Researcher: The target is Integron from Stenotrophomonas ginsengisoli: MTCALTLLAACSSPAAAAPEAQPVWVGEQPDLDACGGLGQISGNGPQAVHAGPGNQHAVIARLQPGTPAWLCDSAGDGQWIGIVHADDPDQDCGVSVAVPTHQPYRGPCRSGWVRATAVQLLAG

The starting nanobody, numbered sequentially like the target, is: QVQLVESGGGSVQAGGSLRLSCAASGYTGLILYMAWFRQAPGKGDERVAVINLFSGKTNYADSVKGRFTISQDNAKNTVYLQMNSLKPEDTALYYCASLLIQRGELRPNNWGQGTQVTVSS

Folding the sequences together gives this model.
């Protein structure tokens, strides 16, 4: 009783490609830290983190208000902020120091894109 | 929308000093970088100083290093440019800007109207 086998073969079609993820870049200037400053997630509830700067990019996490996040990149004339963040607030993400070159983030933390309205800068 | 307002320009003799101010108002919550630019007659824009408002770290053009100092007053949303040992070549329209980092570059996204500095010999 295996009519499902022929249906599985007939159902294979290419899925539409999702928009390619855009990495968060760090290391903007030789004399500056890898990310510009520390902020936190703001708003009245969890805020979506996207794989790239735009609503068309997949949501890859949701962060509670108050979650710390390093502000490292931007896009869309500042409408989107590339952040680096960790589950553990004591985790060193390696972005409060200079990195040798401008590069995609490759450290131990997570990165992604939030709307500018979803984050606020903390005092330094 | 952010508004940036410069003040403190004027005329001064060579060797003199001036201090410029740039007051930011409106939606300022995500401004990390502020800069001073200048435009001399017949020349393009030059970025003379940058400050990260979070860390306090600064960067200067070679033409002004050791003579100009950018600083901030965190309580007033204001940045300053202290200009010492002024030369006639420093004559320009000076204006401030907020900068975004975008694809690894600091790019201006808001500009002030500018304040004129004239240094006579």
């Amino acid at each position: 009783m295996t009519c499902a086998l022929t249906l599985l073969a007939a159902c294979s079609s290419p899925a539409a490609a999702a928009p390619e993820a855009q990495p968060v870049w760090v290391g903007e200037q030789p004399d500056l830290d890898a990310c510009g400053g520390l902020g936190q997630i703001s708003g009245n509830g969890p805020q979506a983190v996207h794989a790239g700067p735009g609503n068309q990019h997949a949501v890859i996490a949701r962060l509670q208000p108050g979650t710390p996040a390093w502000l490292c990149d931007s896009a869309g004339d500042g409408q989107w902020i590339g952040i680096v963040h960790a589950d553990d607030p004591d985790q060193d993400c390696g972005v409060s120091v200079a990195v040798p070159t401008h590069q995609p983030y490759r450290g131990p933390c997570r990165s992604g894109w939030v709307r500018a309205t979803a984050v606020q800068l903390l005092a330094g | 929308q952010v508004q940036l307002v410069e003040s403190g320009g004027g005329s001064v003799q060579a060797g003199g000093s001036l201090r410029l101010s740039c007051a930011a108002s409106g939606y300022t919550g995500l401004i990390l970088y502020m800069a001073w630019f200048r435009q001399a007659p017949g020349k393009g824009d030059e970025r003379v100083a940058v400050i990260n408002l979070f860390s306090g770290k600064t960067n200067y053009a070679d033409s002004v290093k050791g003579r100009f100092t950018i600083s901030q007053d965190n309580a007033k949303n204001t940045v300053y440019l202290q200009m010492n040992s002024l030369k006639p070549e420093d004559t320009a329209l000076y204006y401030c800007a907020s900068l975004l980092i975008q694809r690894g570059e600091l790019r201006p996204n808001n500009w002030g109207q500018g304040t004129q500095v004239t240094v006579s010999s």

Modeller: Every structure and binding outcome here comes from prediction rather than measurement.

Researcher: If we mutate the binder's leucine 32 to phenylalanine, should we expect an improvement?

Modeller: No, expect a decline. In CDR1, Leu32 rests against the target's Gly36, Leu71 and Leu121. Phenylalanine loses Leu121, perhaps because a flat ring fits this hydrophobic patch less well than a branched chain.

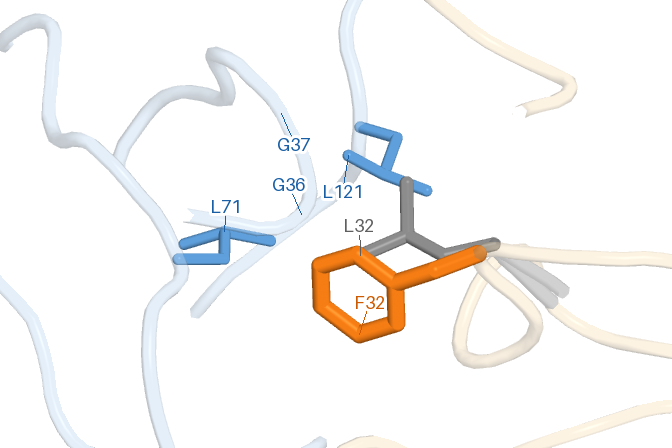
Leucine 32 (gray) to phenylalanine (orange), with target Gly36, Leu71 and Leu121 in blue. Dashes in these pictures mark polar contacts in a single prediction; the text counts only contacts that most of the models share.

Researcher: I'm considering ordering glutamine 102 to glutamate. Does it bind better or worse than the running best?

Modeller: Better, by prediction, so it carries forward. In CDR3, Gln102 only grazes target Asp73, Ser74 and Ala75. Glutamate settles against Ser74 and hydrogen-bonds to the target's Asp77 backbone, plausibly because carboxylate is a strong acceptor.

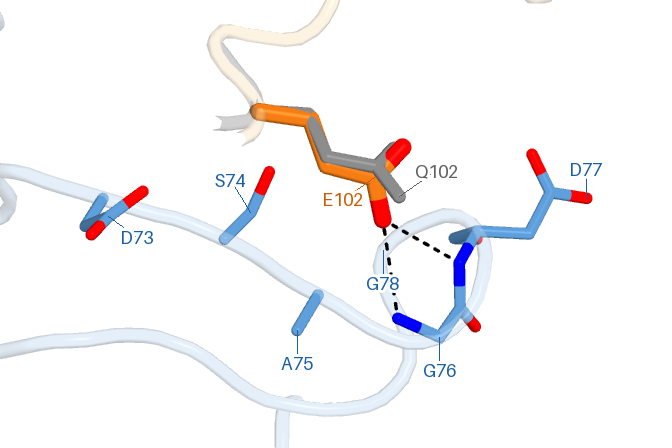
Glutamine 102 to glutamate, with target Ser74 and Asp77.

Researcher: Does phenylalanine 54 to leucine, with asparagine 59 to serine, improve or worsen binding?

Modeller: It greatly worsens predicted binding. In CDR2, Phe54 covers target Gly37, Leu38, Ala123 and Gly124, while leucine keeps only Gly37 and Ala123. Ser59 trades a faint touch on target Asp31 for contact with target Leu32, and binder Leu30 loses target Gln120. Losing the ring may matter, but neither mutation is isolated.

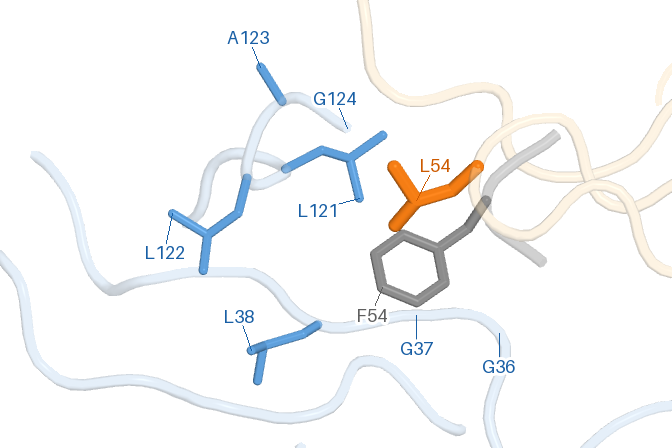
Phenylalanine 54 to leucine, with target Gly37, Leu38, Ala123 and Gly124.

Researcher: Does leucine 30 to aspartate, with lysine 57 to histidine, enhance binding?

Modeller: No, predicted binding falls sharply, and no reliable complex emerges. Leu30 in CDR1 lies against target Ile81, Ala116, Val119 and Gln120, a largely nonpolar surface likely to disfavor charge. Lys57 in CDR2 forms a salt bridge with target Asp33, which mostly neutral histidine would struggle to replace. Either could be responsible.

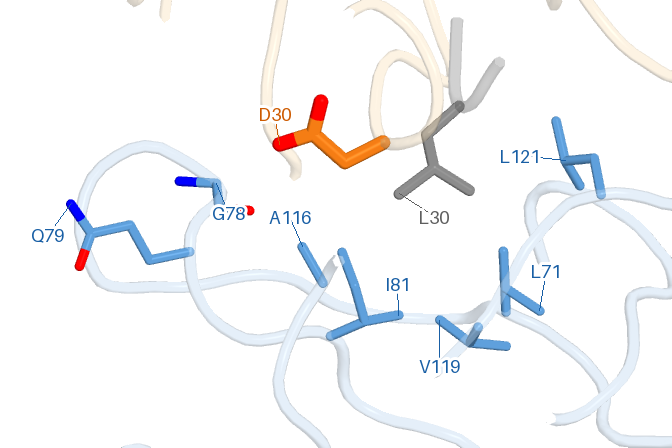
Leucine 30 to aspartate, with target Ile81, Ala116 and Val119.

Researcher: What is the net effect of changing glutamate 102 to threonine?

Modeller: A net loss in computed binding. Threonine hydrogen-bonds to target Ser74 but gives up the Asp77 backbone, probably being too short to reach it.

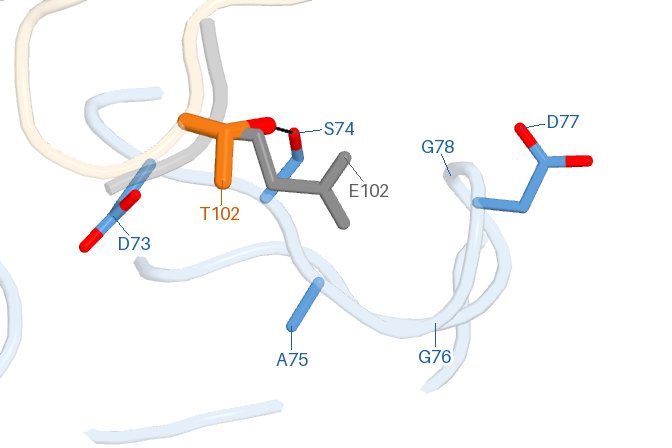
Glutamate 102 to threonine, with target Ser74 and Asp77.

Researcher: If we introduce asparagine 52 to threonine and isoleucine 101 to asparagine, should the binder improve?

Modeller: Yes, improvement is expected, and both join the running best. In CDR2, Thr52 leans on target Gly36, replacing a hydrogen bond to its backbone. In CDR3, Asn101 gives up isoleucine's packing against target Glu28 and Asp73, keeps the backbone bonding with Ser74 and adds a hydrogen bond to the Cys72 backbone. An amide may suit this polar stretch of strand, though the credit belongs to the pair.

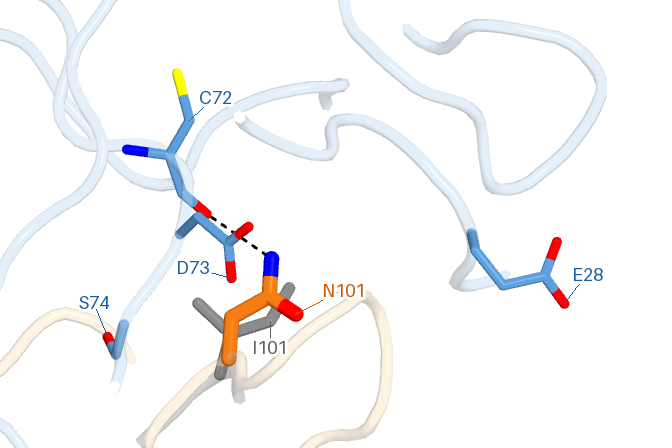
Isoleucine 101 to asparagine, with target Glu28, Cys72, Asp73 and Ser74.

Researcher: Would glycine 104 to lysine bind better or worse than the running best?

Modeller: Far worse, the prediction says. The backbone of Gly104 in CDR3 hydrogen-bonds to target His102. The lysine variant cannot be placed with confidence, so I can only infer that the loop needs glycine's flexibility or small size.

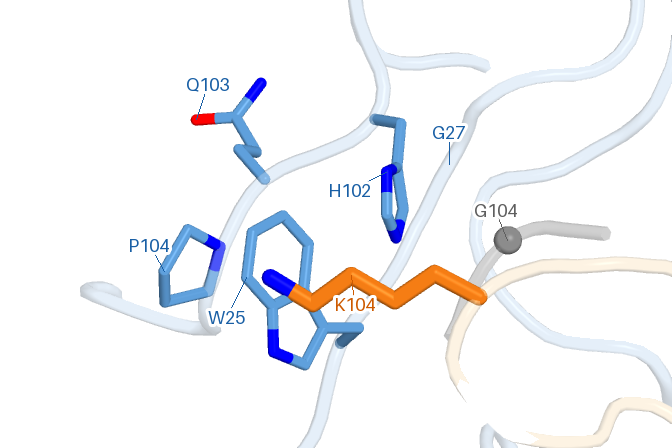
Glycine 104 to lysine, overlaid on the earlier design's pose, with target Trp25 and His102.

Researcher: Can you tell me whether phenylalanine 54 to isoleucine, with glycine 104 to tyrosine, helps or hurts?

Modeller: It hurts predicted binding badly, leaving no trustworthy arrangement. The pair removes the ring lying on target Gly37, Leu38, Leu121 and Gly124 and adds bulk beside target His102. Their effects cannot be separated here.

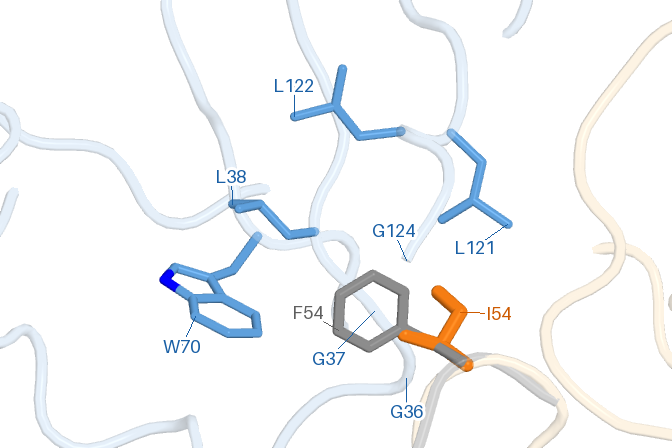
Phenylalanine 54 to isoleucine, overlaid on the earlier design's pose, with target Gly37, Leu38 and Leu121.

Researcher: Does tyrosine 33 to isoleucine enhance binding?

Modeller: No, it greatly reduces modelled binding. Tyr33 in CDR1 sits against target Gly36, whereas isoleucine makes no lasting contact. Glycine leaves its backbone exposed, and a long, flat side chain probably covers that better.

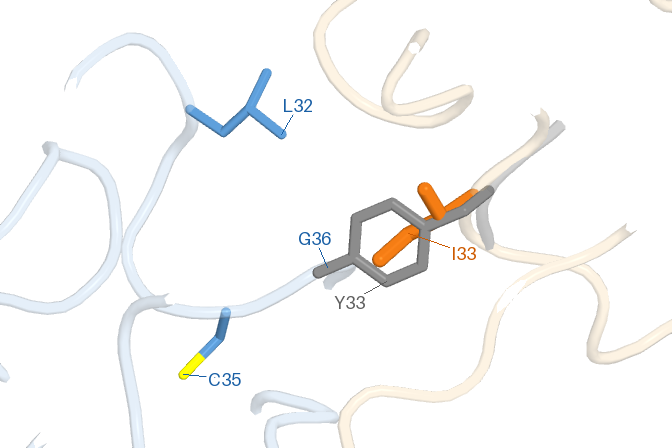
Tyrosine 33 to isoleucine, with target Cys35 and Gly36.

Researcher: What is the net effect of leucine 30 to valine plus leucine 32 to tryptophan?

Modeller: A large predicted loss. Val30 lets go of target Ala116, Val119 and Gln120. Trp32 keeps leucine's partners and adds target Cys72, Asp73 and Ile81. Elsewhere, binder Phe54, Asn59 and Glu102 gain target Trp70, Leu32 and Ala75 respectively, while binder Leu100 loses Asp77 and Gly78. This suggests a shifted interface whose new contacts do not repay the lost ones.

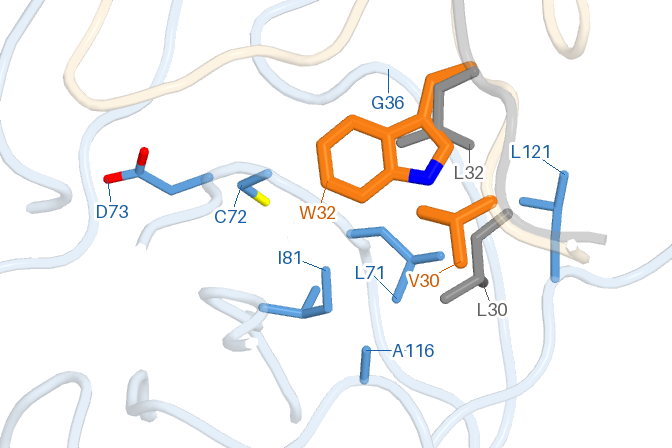
Leucine 30 to valine and leucine 32 to tryptophan, with target Leu71, Ile81, Ala116 and Leu121.

Researcher: Should we expect improvement from glycine 29 to asparagine with leucine 106 to threonine?

Modeller: No, expect a steep decline, with no dependable binding geometry. Gly29 in CDR1 only brushes target Leu121, and Leu106 in CDR3 only skims target Gln29 and Leu32. Such light contacts do not explain the result.

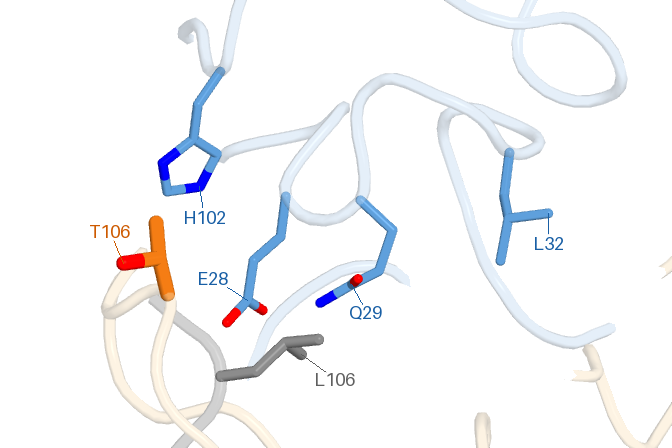
Leucine 106 to threonine, with target Gln29 and Leu32.

Researcher: Suppose I order phenylalanine 54 to isoleucine alone. Is it better or worse?

Modeller: Much worse in predicted binding. Isoleucine keeps target Leu121 but loses Gly37, Leu38 and Gly124. This round isolates the mutation and suggests that hydrophobicity is insufficient without the ring's breadth.

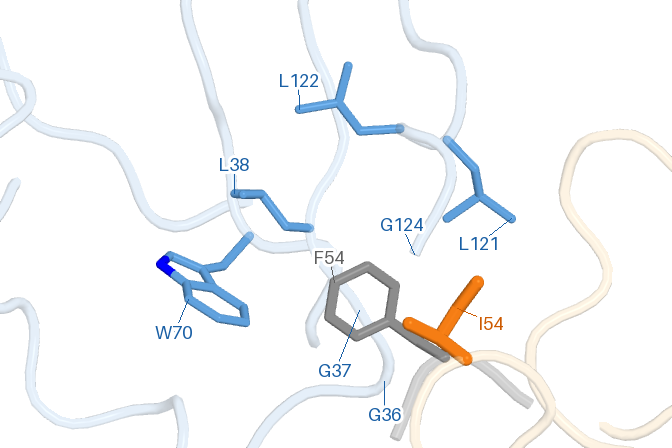
Phenylalanine 54 to isoleucine, with target Gly37, Leu38, Leu121 and Gly124.

Researcher: Does threonine 58 to alanine, with glutamate 102 to asparagine, improve or worsen binding?

Modeller: It worsens computed binding severely. Position 58 in CDR2 stays at the fringe of target Asp31 and Leu32 either way. Asn102 loses the bond to the target's Asp77 backbone and merely grazes Asp73 and Ser74. That points toward position 102 without proving it.

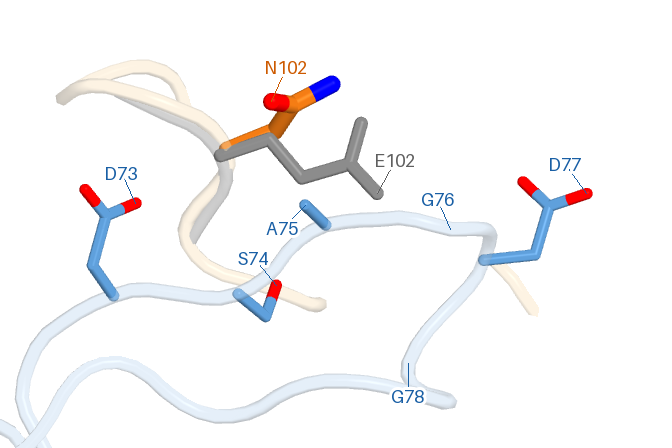
Glutamate 102 to asparagine, with target Asp73, Ser74 and Asp77.

Researcher: Does glutamate 102 to proline enhance binding?

Modeller: No, predicted binding drops steeply, and the binder's placement becomes uncertain. Proline lacks the carboxylate that reaches target Asp77, and its rigid backbone may disturb the neighboring pairing with target Ser74.

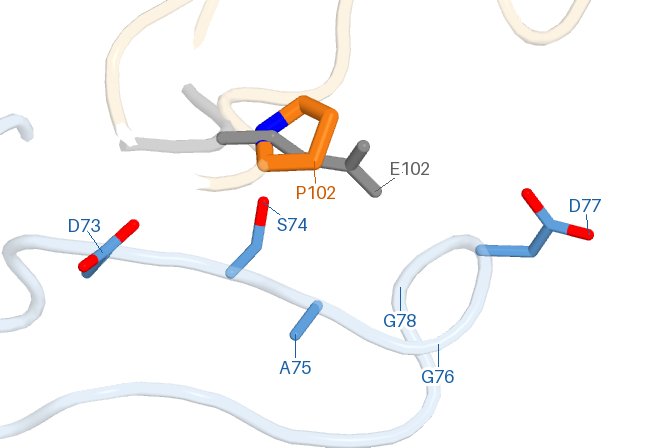
Glutamate 102 to proline, with target Ser74 and Asp77.

Researcher: What is the net effect of leucine 32 to methionine plus phenylalanine 54 to arginine?

Modeller: A net loss in modelled binding. Met32 retains leucine's partners and adds target Gly37, and binder Leu106 gains target Glu28. Arg54 keeps target Gly37 and Leu38 and reaches Trp70, but loses Leu121 and Gly124. Arginine may only partly mimic the ring, although methionine could also contribute.

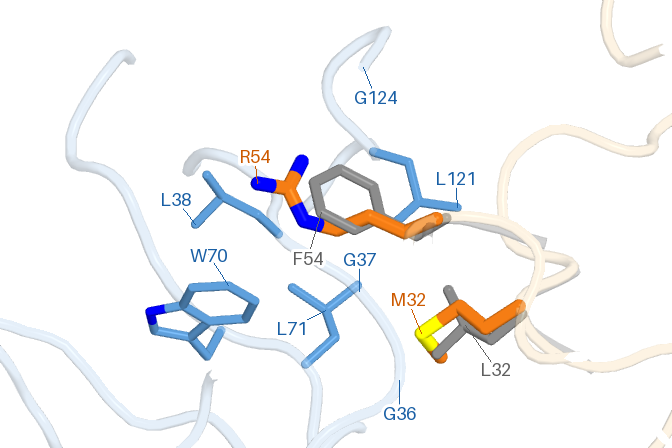
Leucine 32 to methionine and phenylalanine 54 to arginine, with target Gly37, Leu38, Trp70 and Leu121.

Researcher: If we introduce serine 55 to asparagine and threonine 58 to asparagine, should the binder improve?

Modeller: Yes, improvement is expected, and both CDR2 mutations are kept. Ser55 hardly reaches target Asp33, whereas the longer asparagine hydrogen-bonds to it. Asn58 only brushes target Pro30, Asp31 and Leu32. Binder Asn101 also gains packing against target Cys72, and binder Glu105 against target His102. The new hydrogen bond is a plausible cause, but neither mutation is tested alone.

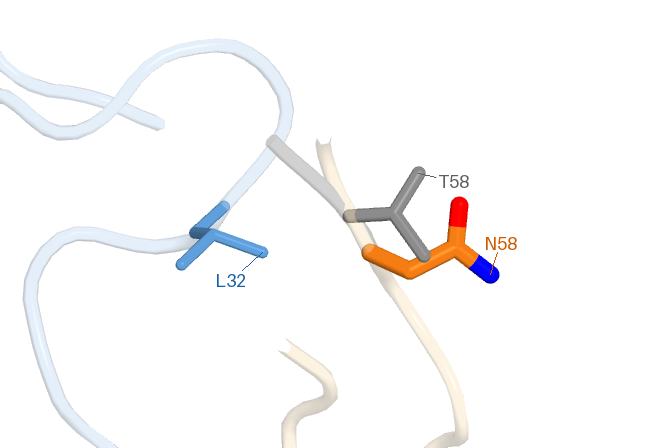
Threonine 58 to asparagine, with target Leu32.

Researcher: Which design is best overall?

Modeller: The one carrying Thr52, Asn55, Asn58, Asn101 and Glu102. It has a confidently modelled interface and is predicted to bind far better than the start: QVQLVESGGGSVQAGGSLRLSCAASGYTGLILYMAWFRQAPGKGDERVAVITLFNGKNNYADSVKGRFTISQDNAKNTVYLQMNSLKPEDTALYYCASLLNERGELRPNNWGQGTQVTVSS

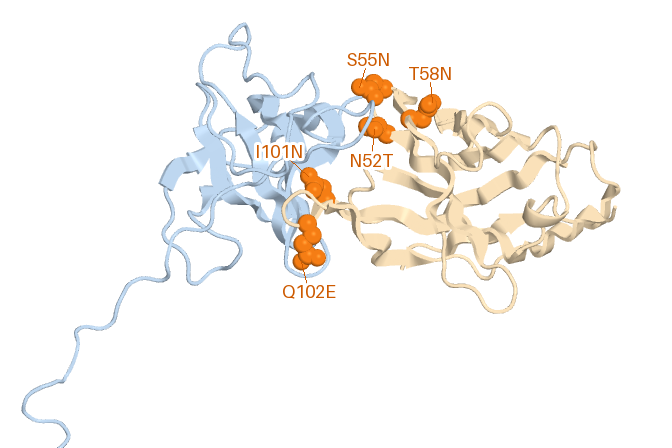
The final complex, with the target pale blue, the binder pale orange and mutated side chains as orange spheres.

Researcher: What does this target want from a binder?

Modeller: The predictions favor closely fitted hydrophobic side chains: leucines at binder positions 30 and 32 against the target's Leu71, Ile81, Val119 and Leu121, and aromatic rings at 33 and 54 over its Gly36 to Leu38 strand, with Phe54 also reaching the C-terminus.

Around these, they favor polar groups with enough reach. Binder Asn55 and Lys57 engage target Asp33, binder Asn101 bonds with target Cys72 and Ser74, and binder Glu102 appears to suit the Ser74 to Asp77 stretch, although its contact there is not seen in the final model.

They disfavor shorter side chains or proline at binder position 102, isoleucine at 33 or 54, phenylalanine at 32 and lysine in place of Gly104. Shrinking or charging Leu30 also looks risky, though that evidence comes only from paired mutations.